# Side-chain replacements in a minibinder against a plant transcription elongation factor 1 homolog

The binder covered a two-part surface on its target, transcription elongation factor 1 homolog from Pentapetalae. One part was a loop displaying phenylalanines and a proline. The other was a helical stretch in which hydrophobic side chains lay among acidic ones.

Target sequence: MGKRKSRAKPAPKKRMDKLDSFFSCPFCNHGSSVECRIDMKNMIGEAICRICQESFSTTVTALTEPIDIYSEWIDECERVNNLEDYGD

The starting design was an 89-residue minibinder that met this surface mainly through helices 2 and 4.

Starting binder sequence: PSEAERKAMLVREFGAFADRTVERLAREKGMYPEDVQAVKNMMRVVVENLVKHHSPEEMEADVAYFERRAEKMAEKLVRFIAKLRAKNQ

The predicted pose of the binder on its target:
Amino acid sequence: MGKRKSRAKPAPKKRMDKLDSFFSCPFCNHGSSVECRIDMKNMIGEAICRICQESFSTTVTALTEPIDIYSEWIDECERVNNLEDYGD
Amino acid sequence: PSEAERKAMLVREFGAFADRTVERLAREKGMYPEDVQAVKNMMRVVVENLVKHHSPEEMEADVAYFERRAEKMAEKLVRFIAKLRAKNQ
């Protein structure tokens, strides 16, 4: 006799629905406008700002976290603006 | 101490570290206070995410590692915001 009293339905893993996959966009200075997704089936991480439409995608590993996607997005923006440090 | 208390201390401790780091870097670049607050708000989300995705034991055992992670992110955000928004008036 199973008990099935759920408000909506049994929640699987939180990671599948990205309950905390938002960050701030440095371009438009809007809070909580950047959504970070990790698709573990395809091993793809994506970040997109819904305001300025800036987006980024990269391949990920099983150890990748949403903050890593955000960090890599910032790194890419910095690389476009500057060259890599080569002179220290 | 309870798990909730440990997480609250970690958020407070790493958040304060991030705040001080942002203030220092922003002052060196002459950023407007509005932009400084924006970076602090961004770092609040970053710190909360770190605490949510790591156990208190991990973060307490390796404070310097997580401080370095936060400092690097703050550096990136300060540099970007300073260049994008308020290089001068």

All structures and binding effects described here were computed, and none was measured experimentally. In each round, a script made one or more replacements in the best design so far, called the reference, and the variant was compared with it.

## Round 1: K76A

K76, in binder helix 4, hydrogen-bonded to target S71, lay against I74 and D75, and formed a salt bridge with D75. With alanine in its place, the design was predicted to bind much more weakly. No reliable binding pose emerged, plausibly because a methyl group could supply neither the reach nor the charge of lysine.

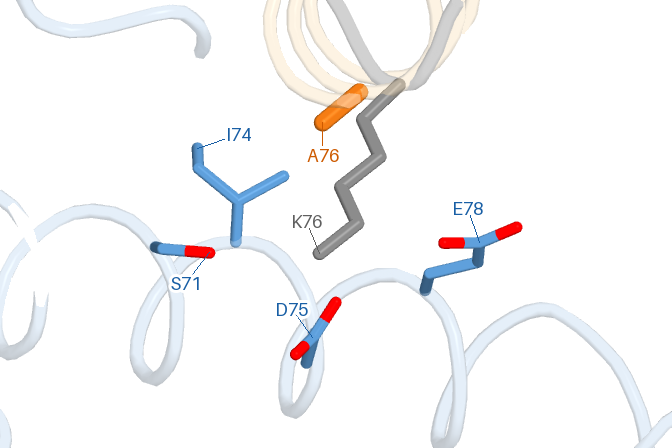
K76A laid onto the earlier design's pose, with the old side chain in gray, the new one in orange, and target S71, I74, D75 and E78 in blue. Throughout, dashed lines are the polar contacts of just the one model drawn; the text counts only contacts that most of the models share.

## Round 2: K76V

The same lysine, spanning target S71, I74 and D75, was replaced by valine. The modelled interaction got far weaker, and the binder could not be placed with confidence. Together with the alanine result, this suggested that a short hydrophobic group could not stand in for the lysine's polar interactions.

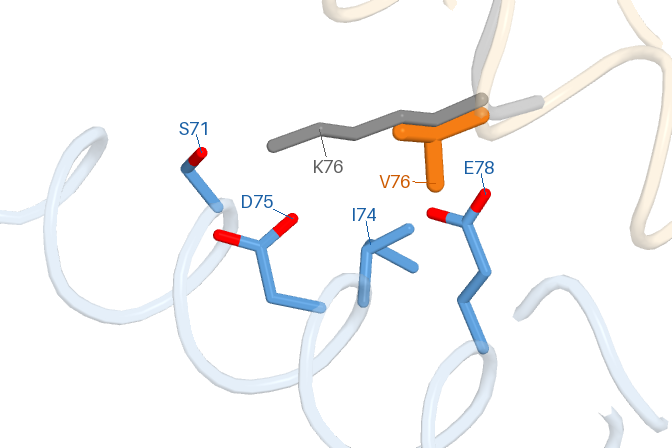
K76V laid onto the earlier design's pose, beside target S71, I74, D75 and E78.

## Round 3: A38Q

A38, in binder helix 2, only grazed N29 of the target loop. The glutamine variant was predicted to bind more tightly and became the reference. Q38 packed against target N29, and elsewhere binder R79 gained packing with target E78. The longer polar side chain probably reached a part of the loop too distant for alanine.

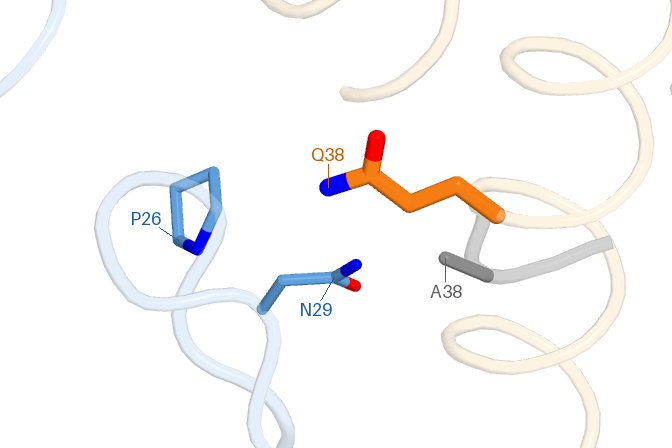
A38Q beside target P26 and N29.

## Round 4: H54I

H54, in the binder loop after helix 2, rested against target E65 and hydrogen-bonded to it. Isoleucine here was expected to reduce affinity. It made only marginal contact with E65, and the likely cost was the hydrogen bond, which a hydrocarbon side chain cannot donate to a carboxylate.

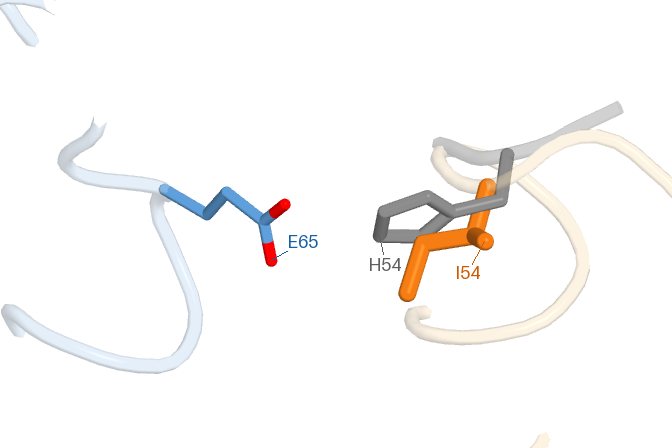
H54I beside target E65.

## Round 5: M42R+V45K+V46M

These replacements lay in binder helix 2, where M42 contacted target S24 and P26, V45 contacted F23, and V46 contacted F23 and I67. The combination underperformed severely in silico and gave no dependable pose. Placing charges against a largely nonpolar patch may have been responsible, although the individual effects were not separated.

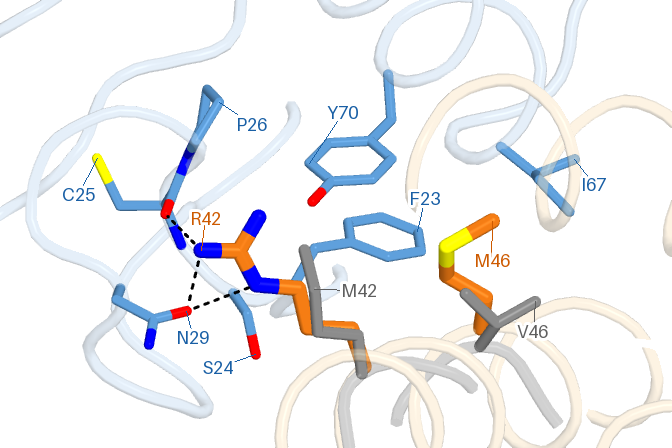
M42R and V46M with target F23, S24, P26, I67 and nearby residues.

## Round 6: M73H+F80R+L84F

In binder helix 4, M73 lay against target I67, Y70 and S71. Binder F80 touched target P26, F27, C77, E78 and N81, while binder L84 also met P26 and F27. The variant was expected to be a much weaker binder, and its position on the target was uncertain. Burying arginine among hydrophobic residues was one plausible cause, but no single replacement could be blamed.

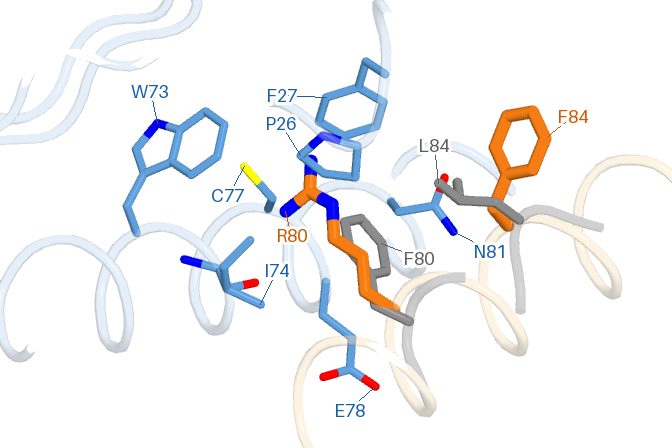
F80R and L84F laid onto the earlier design's pose, with target residues including P26, F27, I74 and C77.

## Round 7: L84Q

Binder L84, which covered target P26 and F27, was replaced by glutamine. The modelled interaction got weaker. Q84 hydrogen-bonded to target N81 instead of covering the loop, and binder M42 and F80 lost some packing. The new bond apparently did not repay the loss of hydrophobic contact.

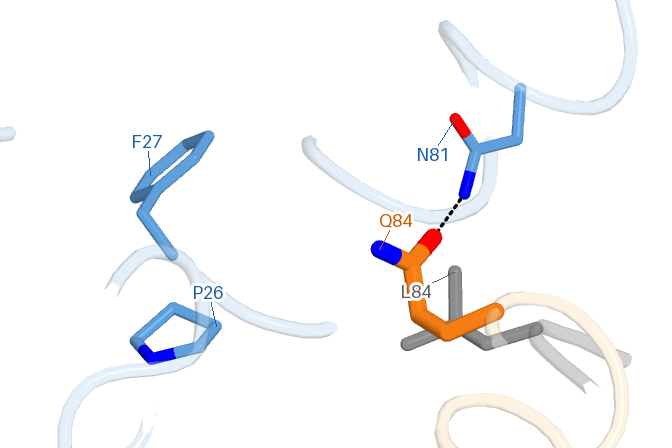
L84Q with target P26, F27 and N81.

## Round 8: V46Y+L50Y+L77V

In binder helix 2, V46 touched target F23 and I67, and L50 touched I67. Binder L77, in helix 4, met target I74. Replacing all three was expected to reduce affinity sharply. Both tyrosines still reached I67, but contact with F23 was gone from position 46, and V77 had no stable partner. Binder H53, M73 and L84 also lost packing. The added rings may have displaced the helices while valine left a gap, though neither effect was tested alone.

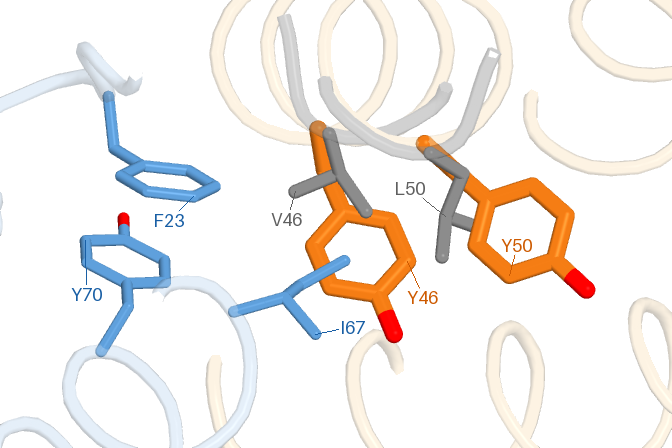
V46Y and L50Y with target F23, I67 and Y70.

## Round 9: F80Y

This replacement added a hydroxyl to binder F80, which sat between the target's loop (P26, F27) and helix (C77, E78, N81). The variant was predicted to bind more weakly. Y80 hydrogen-bonded to the P26 backbone but kept packing only with P26 and C77, while binder M42, I81 and L84 all lost their packing against P26. Accommodating the hydroxyl probably disturbed the cluster around this proline.

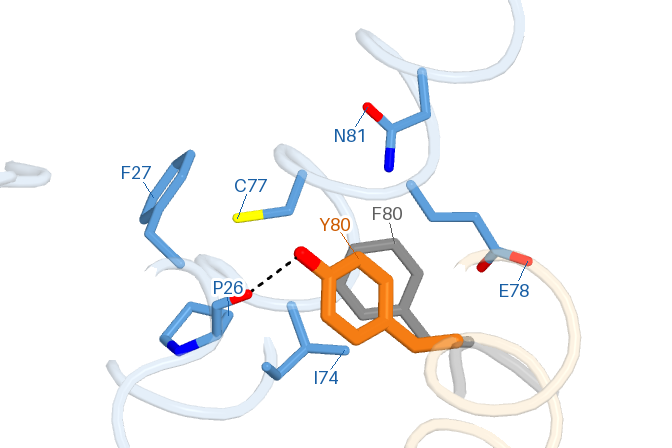
F80Y among target P26, F27, I74, C77, E78 and N81.

## Round 10: L84H

Histidine replaced binder L84 over target P26 and F27. This design underperformed the reference in silico. H84 left both loop residues and merely brushed target N81. As with glutamine, a more polar side chain seemed poorly suited to covering the proline and phenylalanine rings.

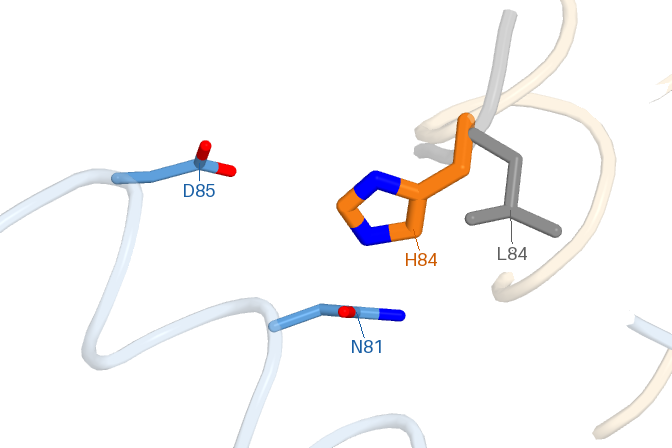
L84H near target N81 and D85, with the old binder laid onto the new pose.

## Round 11: F80Y+I81V+L84Y

Binder F80, I81 and L84 converged on target P26, with F80 and L84 also touching F27 and F80 reaching the target helix. With all three replaced, the modelled interaction got much weaker. Y80 and Y84 hydrogen-bonded to the backbones of P26 and F27, respectively, while V81 made no lasting contact. The predicted loss exceeded that of F80Y alone, suggesting a further cost from giving up nonpolar packing at position 81, 84 or both.

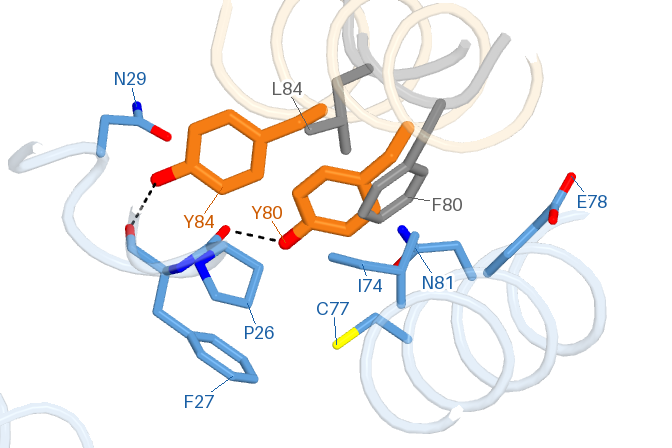
F80Y and L84Y with target residues including P26, F27, C77 and N81.

## Round 12: F80L

Leucine replaced binder F80, which bridged target P26 and F27 to C77, E78 and N81. The variant was expected to be a stronger binder, and F80L joined A38Q in the reference. L80 kept P26, C77 and E78, gave up F27 and N81, and gained target I74. Binder K83 added packing with target N81 and a salt bridge with D85. A smaller side chain that remained nonpolar probably fitted better between loop and helix.

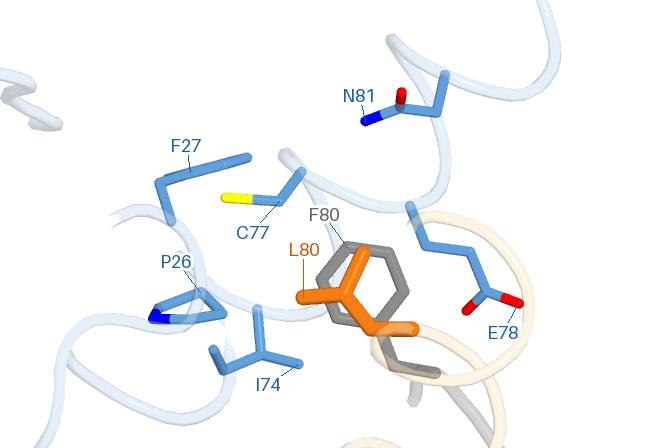
F80L among target P26, F27, I74, C77, E78 and N81.

## Round 13: R79Y

R79, in binder helix 4, lay along target E78 and formed a salt bridge with it. Tyrosine at this position was expected to reduce affinity. Y79 preserved the packing but not the charge pair, and binder L80, K83 and K87 lost some packing nearby. The positive charge therefore appeared to be useful opposite this glutamate.

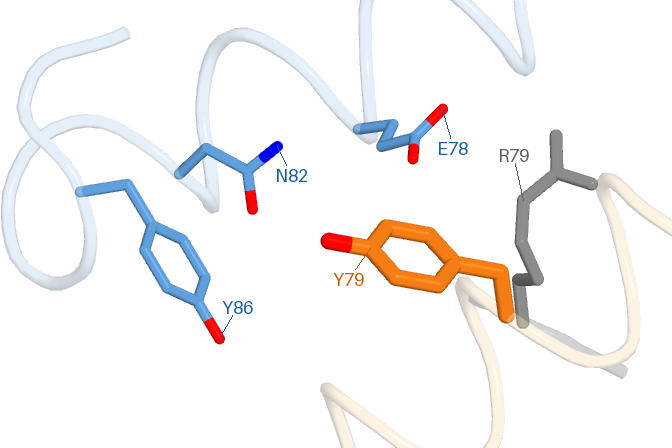
R79Y with target E78, N82 and Y86.

## Round 14: V45A

Binder V45, which rested on target F23, was shortened to alanine. Predicted binding was essentially unchanged, and the reference was kept. A45 only skimmed target F22, F23 and S24, but neighbouring binder V46 picked up contact with F23, which may have compensated.

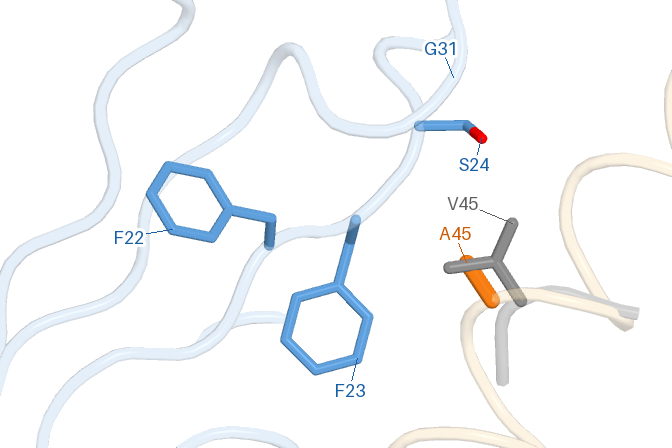
V45A beside target F22, F23, S24 and G31.

## Round 15: R69E

R69, in binder helix 4, formed salt bridges with target E65 and D68. The charge-reversed variant performed about as well as the reference in silico and was not carried forward. E69 had no persistent target contact, while binder K52 gained a hydrogen bond to the backbone of target D20. The salt bridges may have contributed little, as is common for charge pairs exposed to water.

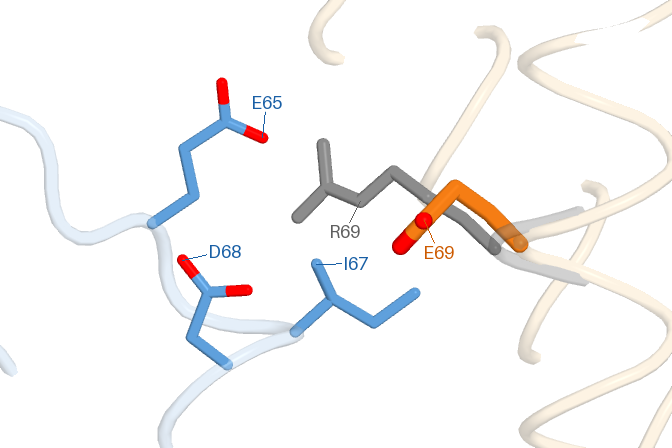
R69E near target E65, I67 and D68.

## Round 16: V45Y+H53D+K83L

In binder helix 2, V45 contacted target F23, and H53 lightly touched L19, D20 and S21. In helix 4, K83 lay against target N81, hydrogen-bonded to N82 and paired with D85. The triple variant outperformed the reference in silico and replaced it.

Y45 spread across target F23, G31 and S32, and L83 packed against target E78 and N81. Binder Q38 and N49 gained hydrogen bonds to the target backbone at P26 and F22, respectively. D53, however, sat near the like charge of target E65. Broader packing may have outweighed that repulsion, but the gain could be assigned only to the combination.

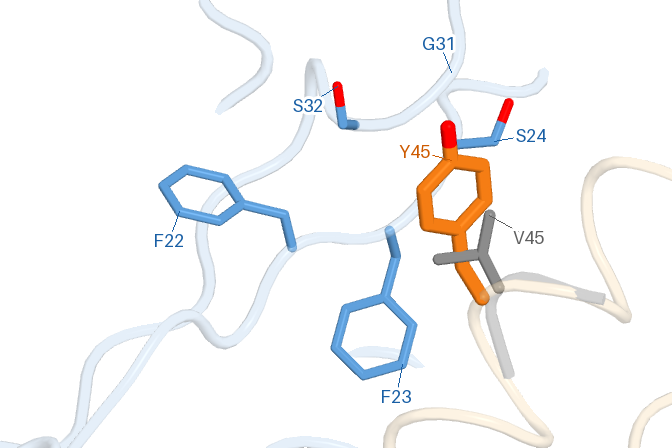
V45Y with target F22, F23, S24, G31 and S32.

## Round 17: R69I

Binder R69, still paired with target E65 and D68, was replaced by isoleucine. The modelled interaction stayed about as strong, and arginine was retained. I69 made only glancing contact with target I67. As with glutamate, the result implied that these salt bridges were dispensable.

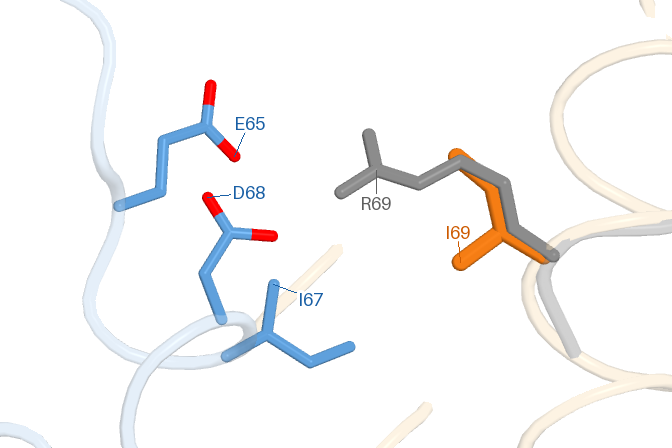
R69I near target E65, I67 and D68.

## Round 18: K87D

K87, near the end of binder helix 4, packed against target N81, hydrogen-bonded to its backbone and formed a salt bridge with E84. The aspartate variant was predicted to bind more weakly. D87 lost these interactions and lay close to target D85, so charge repulsion probably added to the cost.

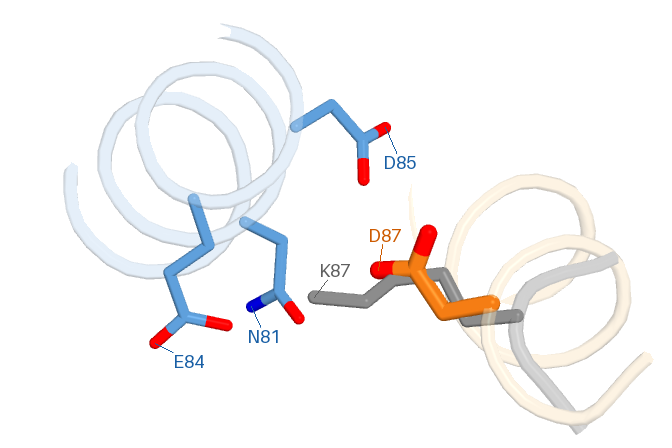
K87D with target N81, E84 and D85.

## Round 19: Q38R

Binder Q38 lay against target N29 and hydrogen-bonded to the P26 backbone. Arginine was expected to leave affinity about the same, so glutamine stayed. R38 kept both interactions and added a hydrogen bond to N29, while binder L77 gained contact with target Y70. The contacts did not explain why these additions brought no benefit, though either long polar side chain seemed sufficient to reach the loop.

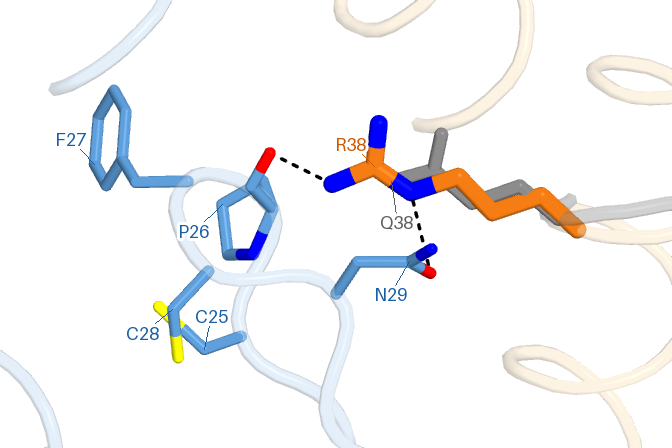
Q38R beside target C25, P26, F27, C28 and N29.

## A38Q+V45Y+H53D+F80L+K83L

The best design of the series carried the replacements from rounds 3, 12 and 16. It was predicted to bind far more tightly than the starting design, and its interface was modelled with confidence.

Final binder sequence: PSEAERKAMLVREFGAFADRTVERLAREKGMYPEDVQQVKNMMRYVVENLVKDHSPEEMEADVAYFERRAEKMAEKLVRLIALLRAKNQ

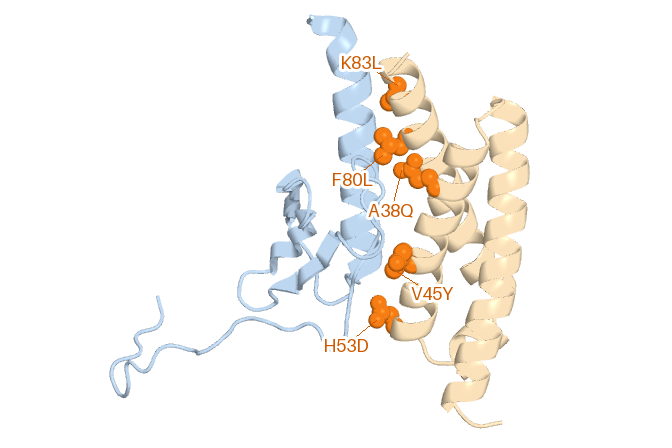
The whole final complex, with the target in pale blue, the binder in pale orange, and side chains that differ from the start as orange spheres.

The predictions favored a nonpolar centre, with binder M42, L80, I81 and L84 gathered around target P26 and its neighbours, and binder L50, M73 and L77 along the helical face bearing target I67, Y70 and I74. Leucine was preferred over phenylalanine and tyrosine at binder position 80, and over glutamine and histidine at 84.

Around that centre, they favored positive side chains at binder positions 76, 79 and 87, facing target D75, E78 and E84, with the loss of K76 the most costly single change. They also favored a hydrogen-bonding residue at binder position 54 and a long polar one at 38. Binder Y45, D53 and L83 were supported only as a set, while position 69 tolerated very different side chains.

The changes to avoid, according to the predictions, were trading packing on target P26 and F27 for hydrogen bonds, placing an acid at binder position 87, and introducing several charged or bulky side chains into the hydrophobic centre at once.